Biochemist: The target is a flavodoxin family protein from Clostridium botulinum: MDGRNLLIKKIVALTGGPRKSGNSNCMAYSFVAVAQNNGFDVTRFDTAFMHIRVCHACNQCFSKEKACIFDDNFNKIVQNLLDADLIVIVFPVYWYIFPEQLKAAIDKMYSFFVAGKDFSGKQCVLIACREEKTTDTFTGVKFAYEKIIELMNCQSIVKF

The starting binder is a nanobody, numbered sequentially along its chain: QVQLQESGGGLVQPGGSLRLSCAASGSLSSIQVIGWYRQDPGKGRELVALIASGGNTDYAGSVKGRFTISRDNAKNTVYLEMSSLKPEDTAVYYCNALKAVDPYIIAFFWGQGTQVTVSS

Predicted complex (target, then binder):
Amino acid sequence: MDGRNLLIKKIVALTGGPRKSGNSNCMAYSFVAVAQNNGFDVTRFDTAFMHIRVCHACNQCFSKEKACIFDDNFNKIVQNLLDADLIVIVFPVYWYIFPEQLKAAIDKMYSFFVAGKDFSGKQCVLIACREEKTTDTFTGVKFAYEKIIELMNCQSIVKF
Amino acid sequence: QVQLQESGGGLVQPGGSLRLSCAASGSLSSIQVIGWYRQDPGKGRELVALIASGGNTDYAGSVKGRFTISRDNAKNTVYLEMSSLKPEDTAVYYCNALKAVDPYIIAFFWGQGTQVTVSS
């Protein structure tokens, strides 16, 4: 086992594509299959099909043994996110930013910051799609992402 | 940023062979993963084969032993050699590339597709 595998064992993939057969979701499936074939523990959550409620800014994160007191499907992915060495976010860019349901899940990751959960050893990467050839499609989502991982003290390292 | 152009599709009888080509703009060595997907009307795109920049390959179970993916860096072209073709291999075949476009984002790019039809 080479030394790089000792640093990344568990991968969580969050998808944001709104159609199960959509191009970004098909890409995410292929990533998961390849990673599993190479010995990684990979779990995928398709946020567009999970009933994740918007954050209500109640500040009760982790107050009742769950990340969110509303006990929606975000709470089902929490332990996988906490255990992950690598978080992969795969999505089509909608209005220059994350799709709505994916963003709802990302919003609730604020609970980890509130509860002081340590993300400093984790890596994150975005895999984003655009169909048209427009300039600077990724500028807005890149900036938002940079600030999020900076706050979470997580590293963004592009590696395949 | 990456443009992909597929070619080599066509009509072939069961048991026949085809070679698909995917020509990429720029250098293949700068692209992390190139692959082939296929799609029936009304369905999602299904992975067929991948080749990483380091040369490692992976195949869908349904095509193992019949299809071979390869690359020619000098020609910036990836090939899918298809043999022992079956009617269920009928689909539009798409080339796909994953490329790091900055330190934070891997983008993926699709070609326009080429039709493969296997019928008697």

Where do they meet?

Structural biologist: The binder's CDR3 loop runs along a target strand, with I106 and F108 making backbone hydrogen bonds there. Binder Y104 lies against the helix bearing target K142, Y145 and E146, while the framework covers target C26, M27 and S30. All structures and binding effects here are computed and would need confirming by experiment.

Biochemist: Does L98Y+Y104W+I105T make a better or worse predicted binder?

Structural biologist: A worse one. In the baseline, L98 touches target M27, Y104 lies along the helix, and I105 meets target L126, F138 and K142. Two side chains grow and one turns polar, which may disturb that fit, but the variant's pose is uncertain.

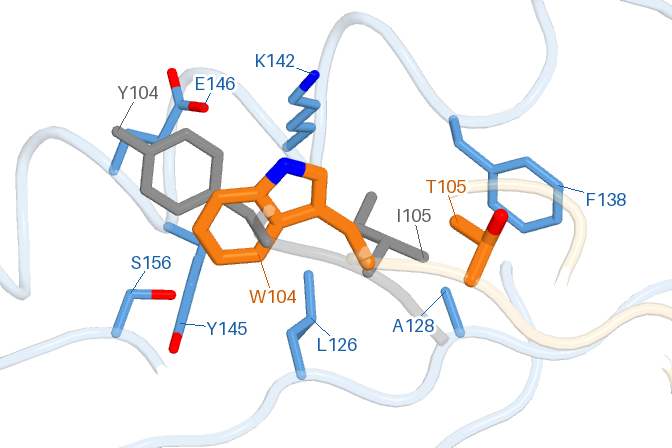
Y104W+I105T near target L126, F138, K142 and Y145, with old side chains gray, new ones orange and target residues blue. Throughout, dashed lines are the polar contacts of just the one model drawn; the text goes by what most predictions agree on, which may be fewer bonds.

Biochemist: Is Q32F+D102Q+P103N expected to bind less well than the baseline?

Structural biologist: Yes, less well. It replaces Q32 against target F160, removes the charge pairing D102 with target K142, and gives up proline's rigidity. Without a reliable pose, I cannot say which matters.

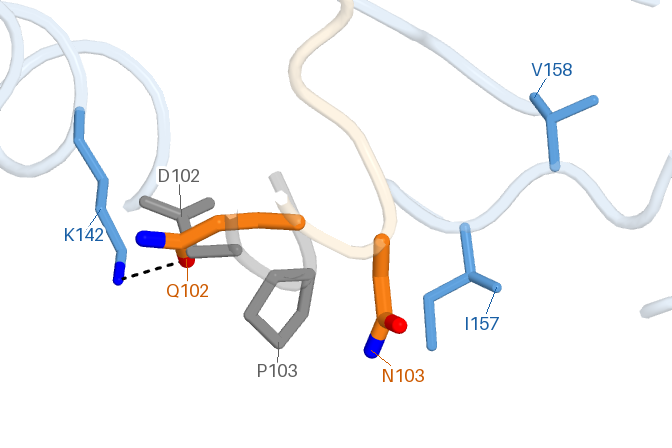
D102Q+P103N near target K142, I157 and V158.

Biochemist: Does L50F+Y104W+I105K reduce predicted affinity?

Structural biologist: Yes, it does. L50, against target V34, and Y104 both grow, and lysine brings charge where I105 meets target L126, F138 and K142. Those greasy or positive neighbours may disfavor it, though the new contacts are unresolved.

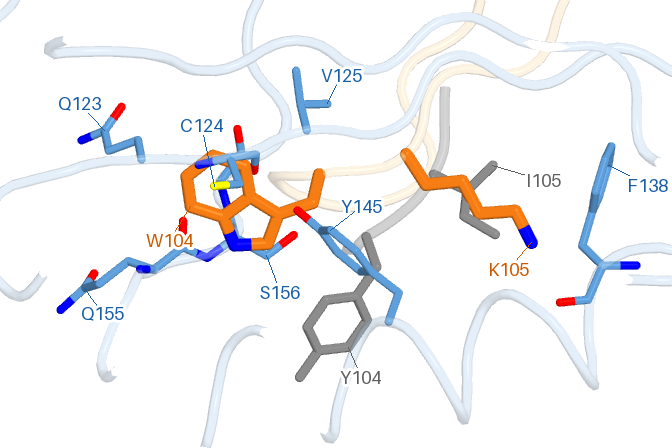
Y104W+I105K laid onto the baseline pose, near target V125, F138, Y145 and S156.

Biochemist: How would you assess Y104R+I106V+A107W?

Structural biologist: As a worse predicted binder, with no dependable pose. It loses the ring at 104, shortens I106 against target I127 and F160, and adds bulk where A107 meets target F138. Any of these could hurt.

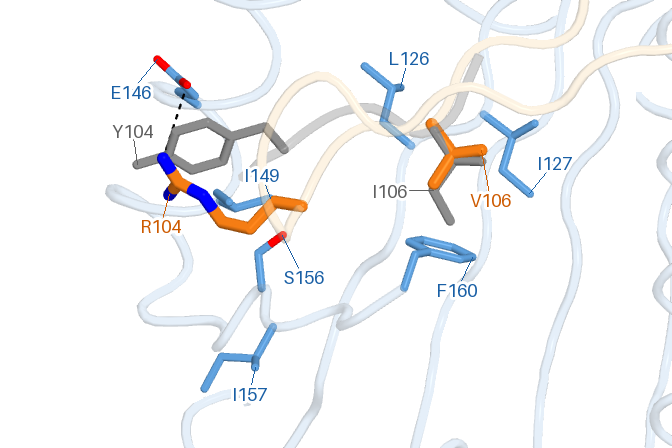
Y104R+I106V near target I127, E146, I149 and F160.

Biochemist: Does L50V+L98D+F108Y bind less well in the predictions?

Structural biologist: Yes, less well. Aspartate seems a poor replacement for leucine beside target M27. But L50 also shrinks by target V34, and F108 gains a hydroxyl near target I127. Where the new side chains settle is unclear.

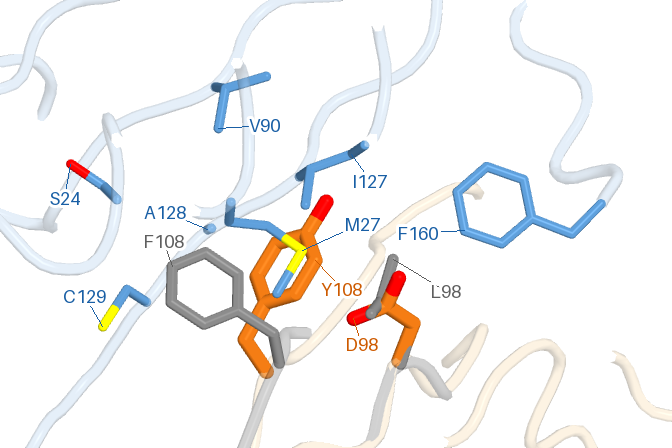
L98D+F108Y laid onto the baseline pose, near target S24, M27 and I127.

Biochemist: Is A100I+P103Y+F108Y expected to lower affinity?

Structural biologist: Yes, it is. A100 rests on target V158, P103 grazes that same stretch, and F108 sits by target M27 and I127. Enlarging all three might crowd the loop, though no trustworthy pose shows it.

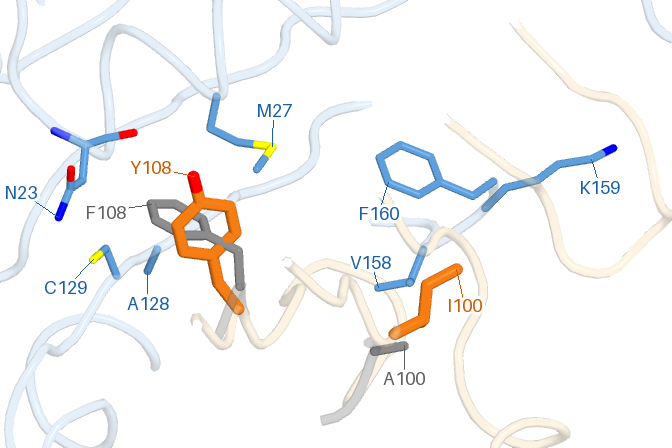
A100I+F108Y laid onto the baseline pose, near target M27, A128 and V158.

Biochemist: Does P103A+F108I give a better or worse binder, as modelled?

Structural biologist: Neither; it is predicted to stay comparable, so the baseline stands. The ring at 108 may be dispensable despite its extensive packing, and the hydrogen bond to target A128 needs only backbone. The variant's own contacts are uncertain.

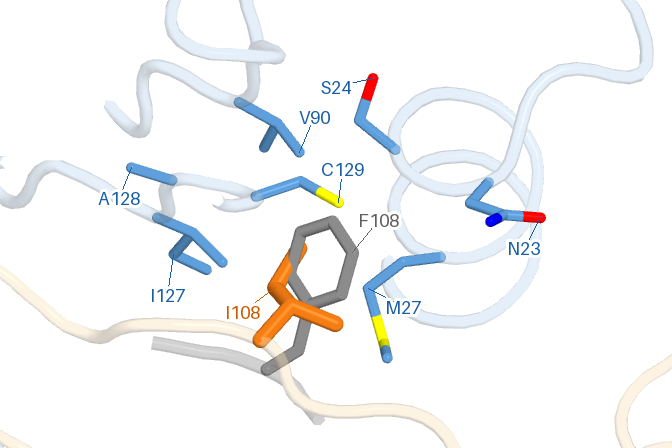
F108I near target N23, M27, I127 and A128.

Biochemist: Would you expect D58L+P103T+I106T to bind less well?

Structural biologist: Yes, less well. D58 and P103 only skim the target, whereas I106 sits among target V125, I127, V158 and F160. Polar threonine may suit that patch poorly, an inference from the baseline pose alone.

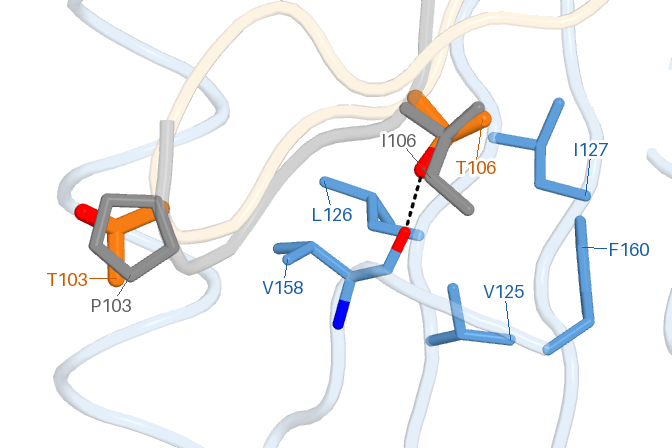
P103T+I106T near target V125, I127, V158 and F160.

Biochemist: Does Y104R+I106W+F108M reduce computed affinity?

Structural biologist: Yes, it reduces it. Three extensively packed CDR3 residues change together, and tryptophan may overfill the space I106 occupies. The variant cannot be placed reliably.

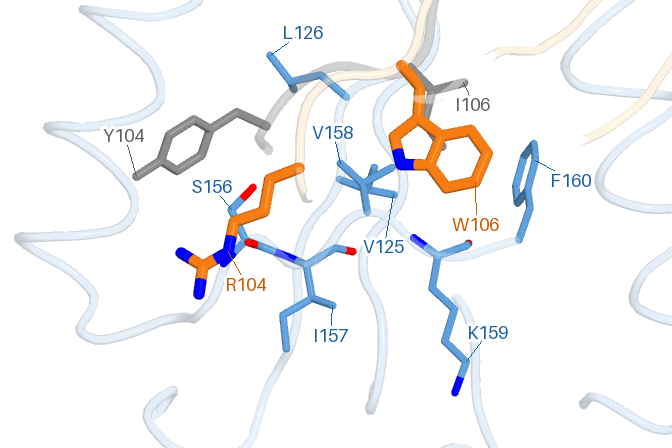
Y104R+I106W laid onto the baseline pose, near target V125, S156, V158 and F160.

Biochemist: Could you assess L98D+Y104D+I105G?

Structural biologist: A worse predicted binder. Side chains covering target M27, Y145 and L126 give way to two acids and a glycine. Lost hydrophobic packing is plausible, although the new arrangement is unsettled.

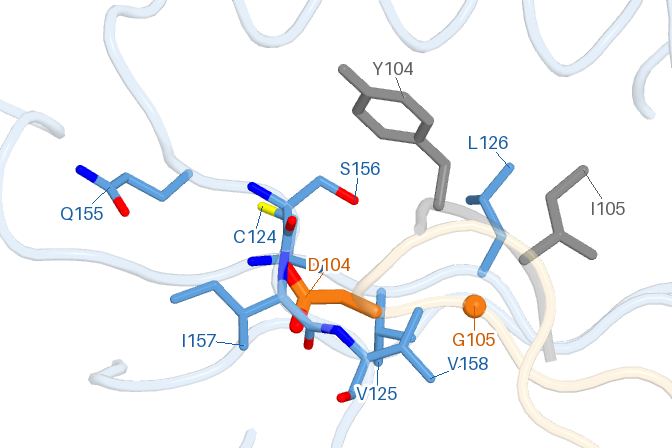
Y104D+I105G laid onto the baseline pose, near target V125, L126 and S156.

Biochemist: Is A100N+P103R+F108G predicted to bind less well than the baseline?

Structural biologist: No, it is predicted to bind better, and becomes the baseline. G108 loses the ring's packing but keeps the backbone bond to target A128. N100 still touches target V158 and adds a hydrogen bond to its backbone, while R103 only brushes it. Binder Q32 gains bonds to the target backbone at V158 and F160, though I106 leaves target V125. Less bulk at 108 may let the loops settle differently, but no change is isolated.

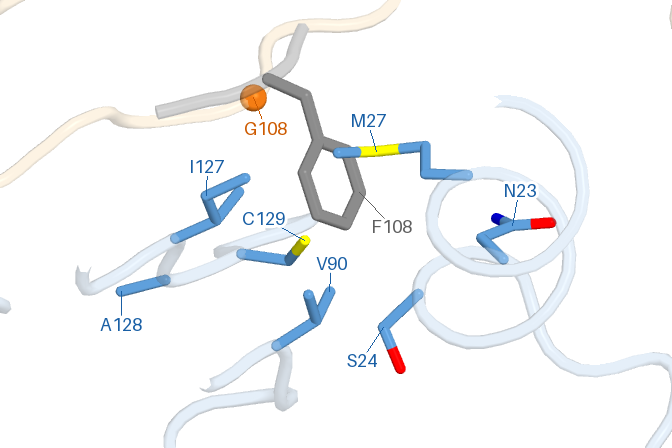
F108G near target N23, M27, I127 and A128.

Biochemist: Does L50T+D58L+D102R reduce modelled affinity?

Structural biologist: Yes, greatly, leaving no credible pose. Arginine puts a positive charge where D102 pairs with target K142, suggesting repulsion. Leucine also cannot make the hydrogen bond D58 now forms with target N37, and T50 offers target V34 less nonpolar surface.

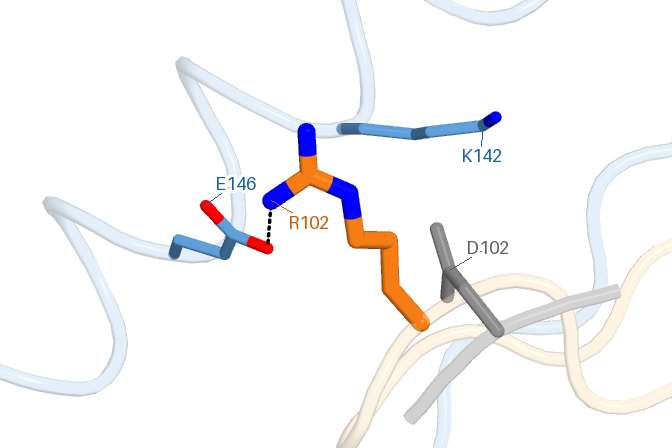
D102R near target K142 and E146.

Biochemist: Is Q32I+I106M+G108F a better or worse predicted binder?

Structural biologist: A far worse one. Isoleucine cannot reproduce Q32's hydrogen bonds, methionine reshapes the contact with target I127, and the ring returns at 108. Crowding is possible, but the pose is too uncertain to assign blame.

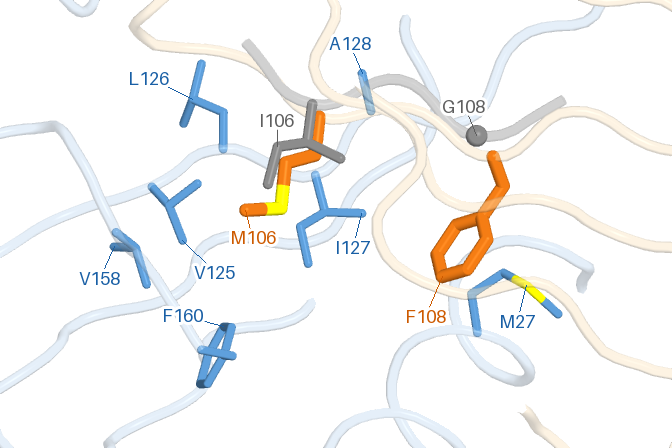
I106M+G108F near target M27, I127, A128 and F160.

Biochemist: Should we expect A52G+N96L+V101I to bind less well?

Structural biologist: No, it is expected to bind better, and all three changes carry forward. L96 keeps the contact with target M27 using a better-matched, nonpolar side chain. I101 newly reaches target F138, and G52 grazes target V34. Binder N56 and T57 gain hydrogen bonds to target N38 and N37, while R45 loses one to target N23. Both packing and CDR2 bonding may contribute.

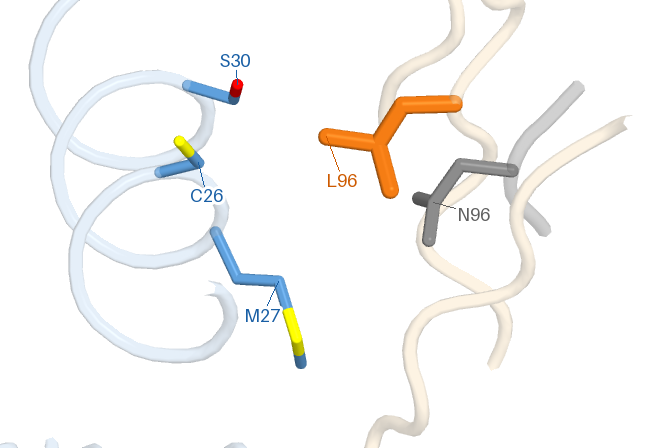
N96L near target C26, M27 and S30.

Biochemist: Does Q32I+S53R+G54S lower predicted affinity?

Structural biologist: No, it raises it, giving a new baseline. Positions 53 and 54 start without steady contacts; now S54 hydrogen-bonds to target N38 and R53 skims target F160. I32 touches F160 more lightly than Q32, and binder D58 loses its bond to target N37. The serine bond may help, and Q32I is evidently tolerable in this company.

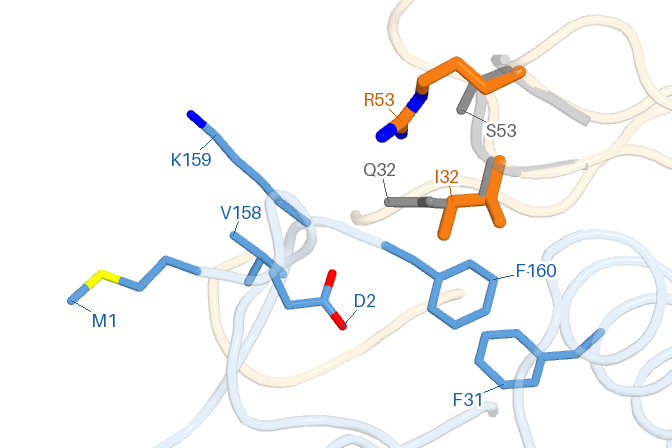
Q32I+S53R near target F31, V158 and F160.

Biochemist: Does D102Q+A107T make a better or worse binder in the predictions?

Structural biologist: A better one, and both changes stay. Q102 trades the salt bridge with target K142 for a hydrogen bond and packing. Where A107 touches target F138, T107 instead bonds to the backbone of target A128. That may outweigh the lost contacts of L96 with target M27 and Y104 with target I149, but neither change can take sole credit.

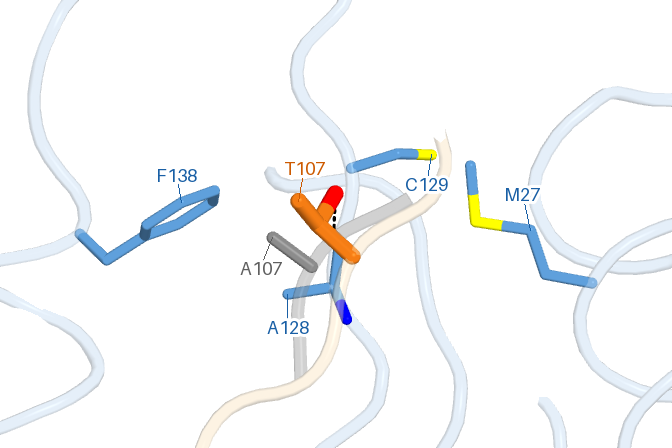
A107T near target M27, A128, C129 and F138.

Biochemist: Which design comes out best overall?

Structural biologist: That one, predicted to bind far better than the start, with a confidently modelled interface: QVQLQESGGGLVQPGGSLRLSCAASGSLSSIIVIGWYRQDPGKGRELVALIGRSGNTDYAGSVKGRFTISRDNAKNTVYLEMSSLKPEDTAVYYCLALKNIQRYIITGFWGQGTQVTVSS

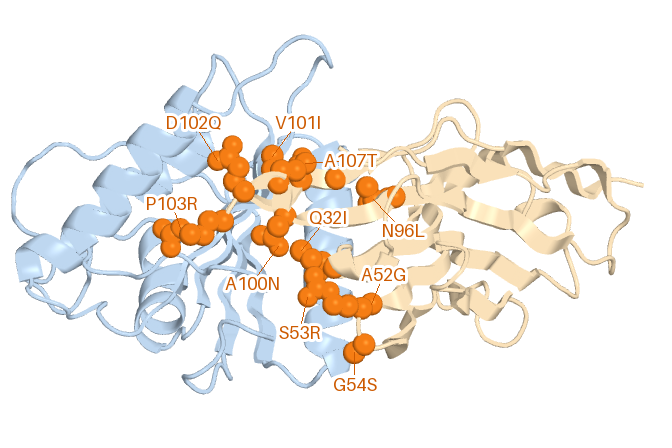
The final complex, target pale blue and binder pale orange, with side chains differing from the start as orange spheres.

Biochemist: What does this target want from a binder?

Structural biologist: The predictions favor a CDR3 that pairs with the target backbone at L126 and A128, here through Y104, I106 and T107. They favor keeping tyrosine at 104 and isoleucine at 105 and 106: every variant altering these fares worse, though always with several changes together. Nonpolar L96, L98 and I101 cover target C26, M27 and F138 respectively, while polar S54, N56 and the T57 backbone bond to target N37 or N38. Position 102 suits a hydrogen-bond acceptor for target K142, and 108 can be as small as glycine.

With the same caveat about combined changes, the predictions argue against positive charge at 102, charged residues at 98, 104 or 105, and restoring a large ring at 108.